# Shaping a minibinder against NuoE

This site on bacterial NuoE, a subunit of NADH-quinone oxidoreductase, poses a mixed chemical problem. An extended strand offers backbone hydrogen bonds, while nearby helices and loops interleave hydrophobic side chains with charged ones. A binder has to cover the greasy parts without leaving buried polar groups unpaired.

Target sequence: MAASVPTSYTDKVIVSDEVAEFSPEIIAEMNAHLEKYPPERKRSALIPLLLLVVQRERGWIDNAGVNFLAKYLDLEVTDVWETATFYSMFNLRPVGRHHIQICKTLSCKIMGEPEITGHICGKLGIHPGETTEDGKFTVSMVECLGSCGTAPMMQIGFDYHEDLTTEKLDKILESLK

Starting 75-residue minibinder: GEIEINFILDKKGNYAIILQFRDGSEYFKFFFSPRDISKEEFERFRKMKDVEEAAEELLKLAEKLGRYKIKRYAQ

Computed backbone of the complex, before any changes:
Amino acid sequence: MAASVPTSYTDKVIVSDEVAEFSPEIIAEMNAHLEKYPPERKRSALIPLLLLVVQRERGWIDNAGVNFLAKYLDLEVTDVWETATFYSMFNLRPVGRHHIQICKTLSCKIMGEPEITGHICGKLGIHPGETTEDGKFTVSMVECLGSCGTAPMMQIGFDYHEDLTTEKLDKILESLK
Amino acid sequence: GEIEINFILDKKGNYAIILQFRDGSEYFKFFFSPRDISKEEFERFRKMKDVEEAAEELLKLAEKLGRYKIKRYAQ
């Protein structure tokens, strides 16, 4: 396996003024999350709003989503970024249209995860943690996805794929547009 | 990429650096605020052209602040 050194570099001097837009239904959901917190603890609403709304609706925690939440909660942009950075479940960079998350726990390794990972990455031409050149796929290794006996397994978006074989993988990958 | 350094600077002058990098199959994220770096240090990092050098300095800062342990024997 080649341990590639990243070649990308981002120099952001000024945060974009763009603010994300959400439907009235999504705004109502945001209000419901916020209502669970007294005004002095409104920062605590950041976690569900970042995860269950921004990341869910936009695919990742982008600048426009952060600007929206800062405005919505009357917080500084840097406060929102600090929370988004602290918790590992937030994606602070674009992920591919199909985000493949492969379980890497010991039980999955015993049940054949390395063969599954090797097959997927070989077919896609990327290493774990990378995104394909066309932006279609991102492969990530994650700790336990909660499956207790269906290893090897992976998650794509919100869909679980269990008891994986290379034949199942090929069919799954072919079905993703 | 493997290494990304994002420089956040808003219109009110609030600033931060986010360092993201991949070590094997995992991404690590570090947030550096004015509590950690001065505005002069922020501008110095922002102007550095060598991404790997900037990342190394930021990781050493994270270690000095007790937020990361650099593995010097992991081969």

Every structure and effect described here comes from computation, and none from measurement. Substitutions are always in the binder, and each candidate is built on and compared with the best design so far.

## 1. A54->K

A54, in the binder's second helix, has no lasting contact with the target. The predicted effect of A54->K on binding is positive.

The lysine forms a salt bridge with target D11, probably helping because it reaches a charge that alanine cannot. The binder's first strand also gains contacts: E4 and N6 with target K12, and I5 with target D11. The substitution is carried forward.

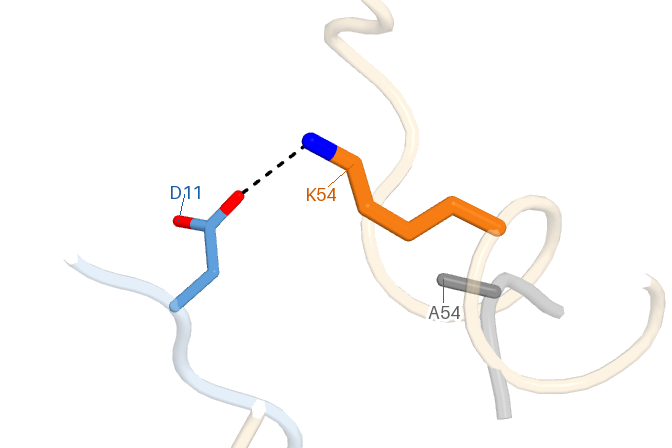
A54->K beside target D11, with the old side chain gray, the new one orange and target residues blue. The close-ups each come from a single predicted structure, whose polar contacts are dashed; the description keeps to bonds found in a majority of the models.

## 2. E2->D + D23->E + E52->K

Loop residue E2 grazes target S8 and R93, D23 on the second strand has no steady partner, and E52 in the second helix rests on target Y9. The set is predicted to be affinity-enhancing.

D2 hydrogen-bonds to target S8, including its backbone, and uses its own backbone to bond to target R93. E23 remains unengaged, K52 still meets target Y9, and binder Y27 gains a bond to the backbone of target L92. The shorter acid may fit better, but its contribution is not isolated. All three substitutions are kept.

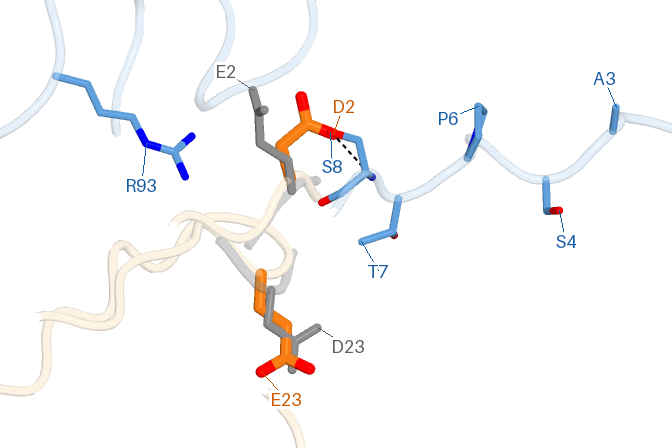
E2->D and D23->E, with target P6, T7, S8 and R93.

## 3. F7->I + S25->P + K52->I

F7 on the first strand lies against target D11 and V13 and pairs with the backbone of target K12 and I14. Loop residue S25 touches target M141, and K52 touches target Y9. Computationally, this candidate binds less well than the best design so far.

I7 retains only target V13, P25 moves to target P128, and I52 stays on target Y9. Weaker strand pairing is a plausible cause, though any of the substitutions could contribute. The set is dropped.

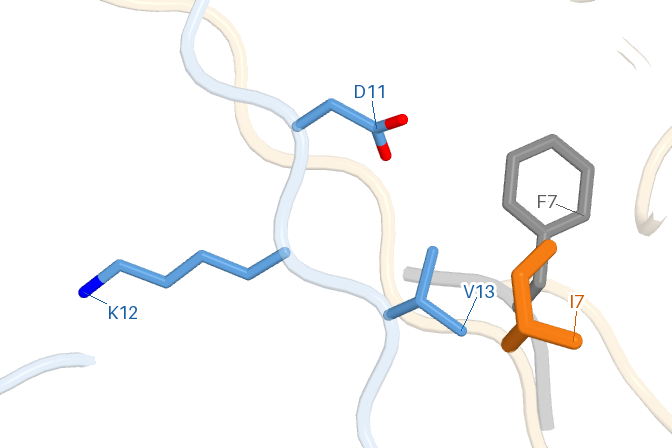
F7->I with target D11, K12 and V13.

## 4. K29->L

K29 on the third strand hydrogen-bonds to the backbone of target A84, Y87 and F90 while lying against target T85 and L92. Here is the call for K29->L: predicted binding is sharply down.

Leucine keeps only the contact with target T85, the binder shifts, and its D2 loses its hydrogen bonds. The likely reason is that backbone carbonyls here need a donor such as lysine's ammonium group, which a hydrocarbon cannot replace. K29 stays.

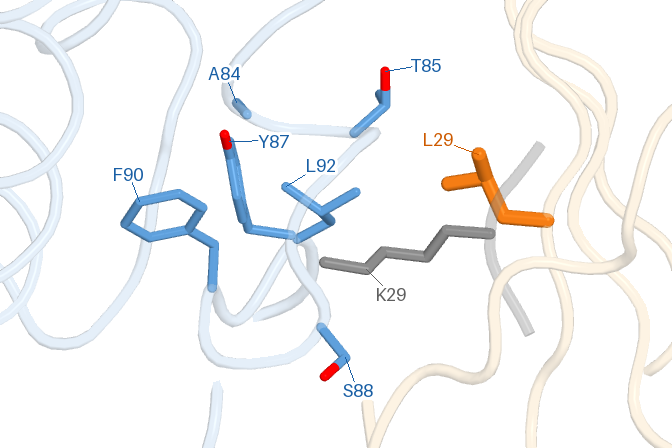
K29->L with target A84, T85, Y87, F90 and L92.

## 5. E4->N

E4 on the first strand forms salt bridges with target K12 and R93. With E4->N, the binder's predicted affinity holds steady.

Asparagine hydrogen-bonds to target T10 and leans on target R93. Exposed salt bridges often yield little net energy because water competes for the charges, which may explain the even trade. The substitution is not adopted.

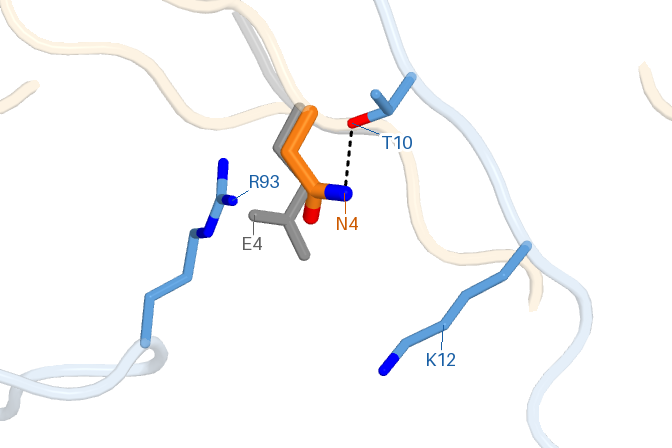
E4->N with target T10, K12 and R93.

## 6. F31->E

F31 on the third strand covers target T78, W81, E82 and T85 along a helix. F31->E is predicted to weaken binding greatly.

No reliable bound arrangement emerges, so new contacts cannot be described. Presumably it is costly both to lose the ring and to bring a negative charge near target E82. F31 is retained.

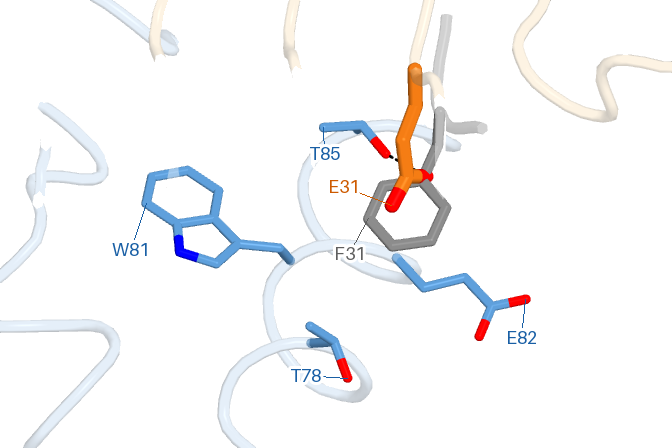
F31->E with target T78, W81, E82 and T85.

## 7. F7->A

F7 contacts target D11 and V13 while its backbone pairs with target K12 and I14. The computed effect of F7->A on binding is strongly negative.

Alanine keeps target V13 and the bond to target I14, but loses the other contacts. Binder I5 also leaves target D11, and binder K11 loses its salt bridge to target D17. The ring seems to brace the strand pairing around it, and F7 stays.

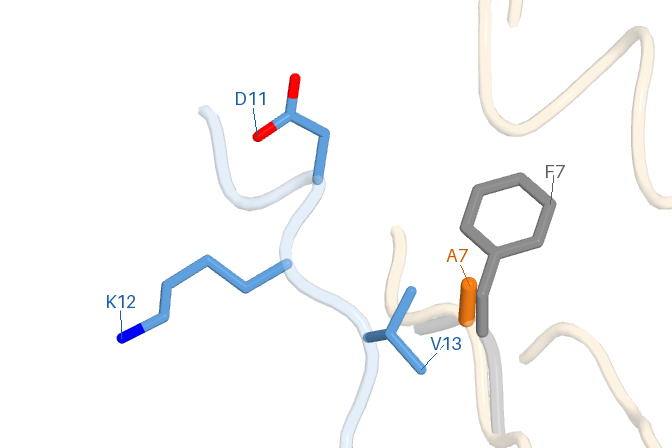
F7->A with target D11, K12 and V13.

## 8. G1->S + N14->H + R22->T

The backbone of terminal G1 bonds to target T7. On the second strand, N14 hydrogen-bonds to target E76 and R22 touches target G129. The prediction for this set is affinity-neutral.

S1 still bonds to target T7, H14 preserves the interaction with target E76, and T22 trades its old contact for a hydrogen bond to target R93. These polar replacements appear to do equivalent work. None is carried forward.

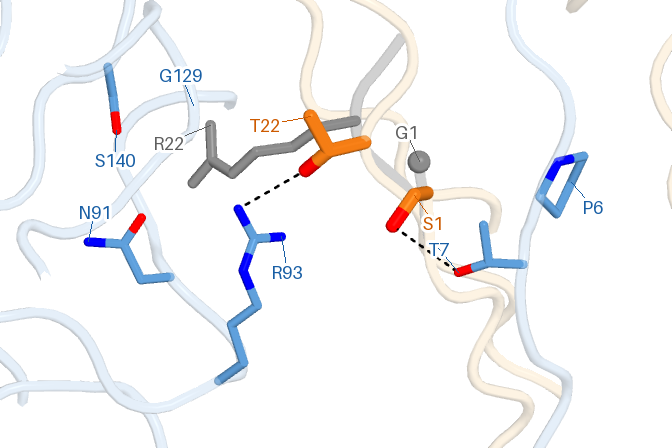
R22->T and G1->S, with target T7, R93 and G129.

## 9. Q20->E + R22->E + K29->R

Q20 on the second strand hydrogen-bonds to target R93, R22 meets target G129, and K29 bonds to the backbone of target A84, Y87 and F90. In the computed comparison, this candidate binds less favorably than the best design so far.

E20 gains a salt bridge to target R93, while E22 only brushes target G129. R29 keeps the bonds to target Y87 and F90 but misses A84. Its broad guanidinium group may fit less well than lysine's compact tip, although the other substitutions cloud that reading. The set is discarded.

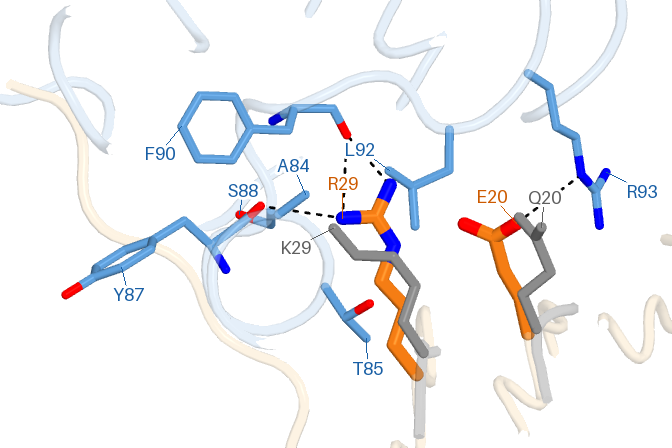
K29->R and Q20->E, with target A84, Y87, F90 and R93.

## 10. N6->S + I18->V + K29->Q

N6 on the first strand touches target K12 and I14, I18 on the second rests on target W81, and K29 occupies its backbone-lined pocket. The call here is that predicted binding is far down.

The binder has no dependable placement, so contacts cannot explain the result. Losing the lysine's charge and trimming the packing against target W81 could both matter. The best design so far stands.

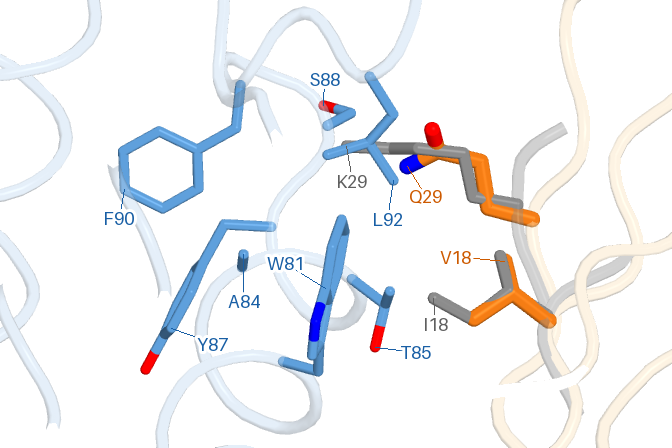
K29->Q and I18->V, with target W81, A84, Y87 and F90.

## 11. N6->W

N6 sits in the paired first strand, against target K12 and I14. When it becomes tryptophan, modelled affinity stays about level.

The indole keeps those neighbors and also reaches target W81, L92 and R93. However, the salt bridges from binder E4 to target K12 and from binder K11 to target D17 disappear, so gains and losses may cancel. N6 remains.

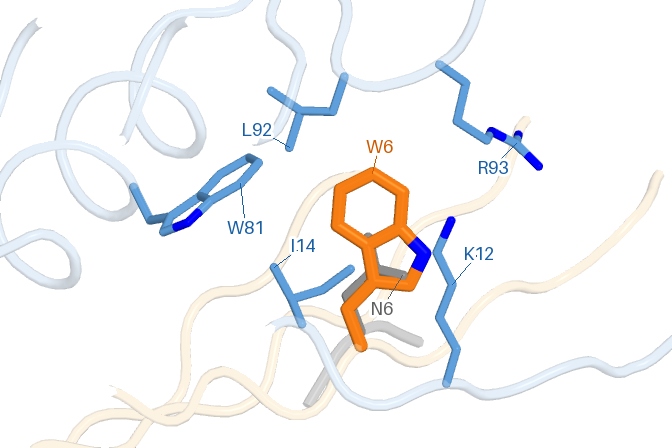
N6->W with target K12, I14, W81, L92 and R93.

## 12. D2->G

D2, near the binder's amino terminus, hydrogen-bonds to target S8 and, through its backbone, to target R93. D2->G is expected to leave binding essentially as is.

Glycine retains only the bond to target R93. The bonds to target S8 therefore look dispensable, which cautions against crediting them for candidate 2. The design keeps D2.

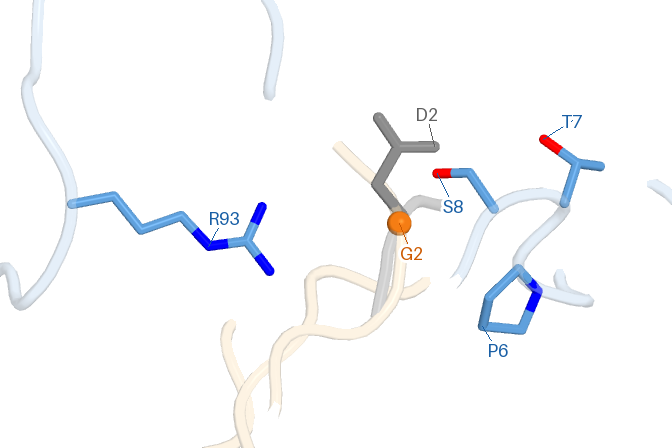
D2->G with target P6, T7, S8 and R93.

## 13. K29->Q + V51->A + K54->V

K29 bonds to the backbone of target A84, Y87 and F90. In the second helix, V51 covers target Y9, T10 and D11, and K54 pairs with target D11. The predicted effect on binding is heavily negative.

The binder shifts, and Q29 bonds to the backbone of target T85 instead. A51 touches only target Y9, and V54 has no steady partner. Separate parts of the interface probably suffer together, so no single substitution can be blamed. None is kept.

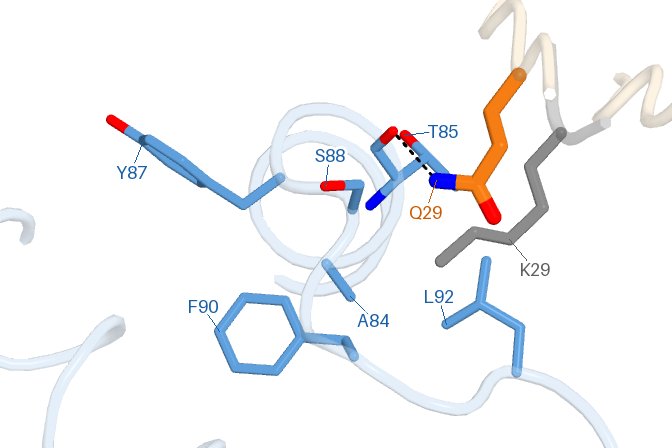
K29->Q with target A84, T85, Y87 and F90.

## 14. I5->W + N6->V + K52->A

I5 on the first strand pairs with the backbone of target T10 and K12 and touches target D11. N6 meets target K12 and I14, and K52 meets target Y9. The combination is computed to be strongly affinity-reducing.

W5 preserves the pairing, adding contact with target Y9 and a hydrogen bond to target D11. Meanwhile V6 loses target K12, A52 scarcely reaches target Y9, and binder E4 loses its salt bridge to target K12. These mixed changes do not clearly explain so large a drop. The set is left behind.

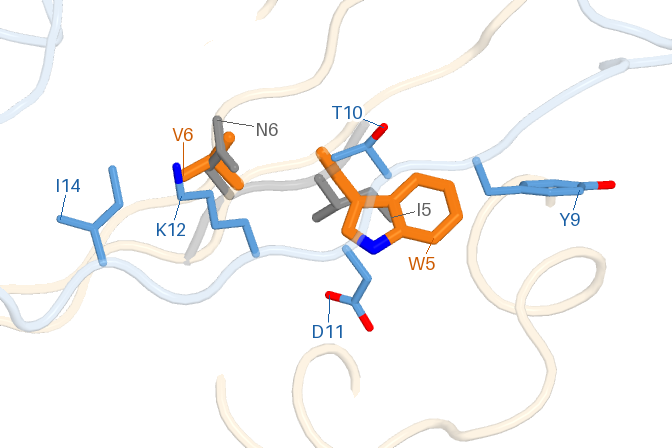
I5->W and N6->V, with target Y9, T10, D11, K12 and I14.

## 15. K11->Y + I18->L + F21->L

Loop residue K11 forms a salt bridge with target D17. On the second strand, I18 lies against target W81 and F21 skims target R93. Computationally, this candidate binds far less favorably than the best design so far.

No trustworthy complex is obtained. The missing charge, altered branching beside target W81 or a disturbed binder fold could each contribute. These substitutions are dropped.

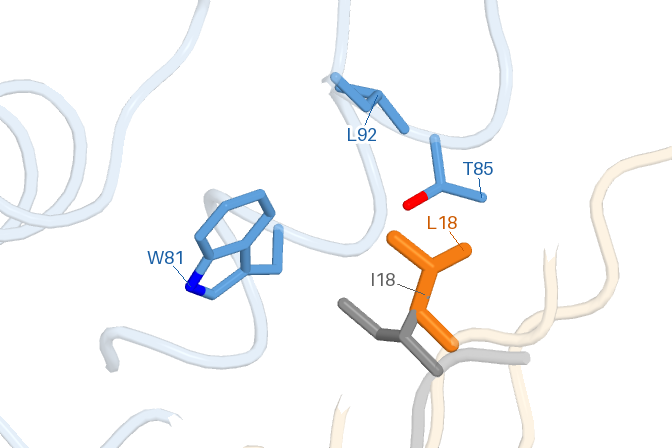
I18->L with target W81, T85 and L92.

## 16. I18->S + K29->M + F30->A

I18 contacts target W81, K29 bonds to the backbone of target A84, Y87 and F90, and its strand neighbor F30 lightly touches target T85. The call for this set: predicted binding is steeply down.

The binder's position is too uncertain to read contacts. Methionine lacks lysine's hydrogen-bond donors, serine gives up hydrophobic surface, and removing the F30 ring may loosen the fold, but these possible causes cannot be separated. The set is not adopted.

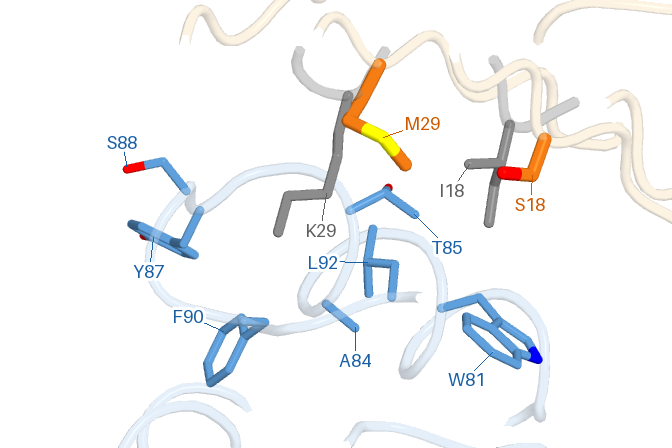
K29->M and I18->S, with target W81, A84, T85, Y87 and F90.

## What this target wants

The best design overall is candidate 2, carrying E2->D + D23->E + E52->K + A54->K. It is predicted to bind far better than the starting design, with a confidently modelled interface.

Final sequence: GDIEINFILDKKGNYAIILQFREGSEYFKFFFSPRDISKEEFERFRKMKDVKEKAEELLKLAEKLGRYKIKRYAQ

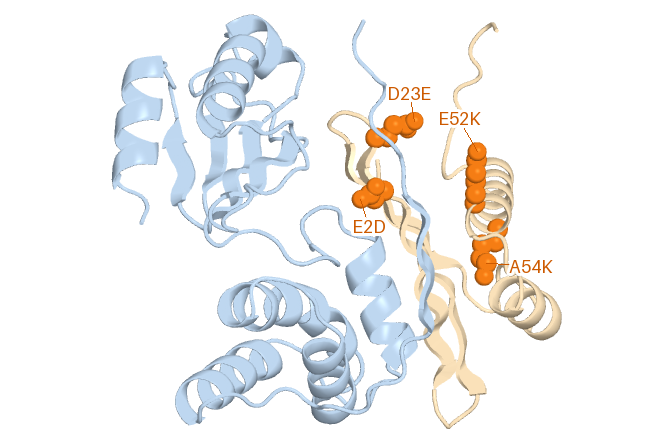
The whole final complex, with the target pale blue, the binder pale orange and side chains that differ from the start as orange spheres.

The predictions favor a binder strand, spanning positions 3 to 7, that pairs with the backbone of target S8 through I14 and is supported by phenylalanine at 7. They also favor lysine at binder position 29 for the backbone of target A84, Y87 and F90, phenylalanine at 31 against the helix around target W81, and lysine at 54 for target D11. Single substitutions support each of these side chains. Isoleucine at binder position 18 looks worth keeping too, though it changes only alongside other residues.

Binder positions 2, 4 and 6 tolerate the single replacements tried, as do 1, 14 and 22 in a joint polar swap, and extra contacts there need not raise predicted affinity. The predictions argue most clearly against shrinking F7, putting an acid in place of F31, or treating the pocket around binder K29 as purely hydrophobic.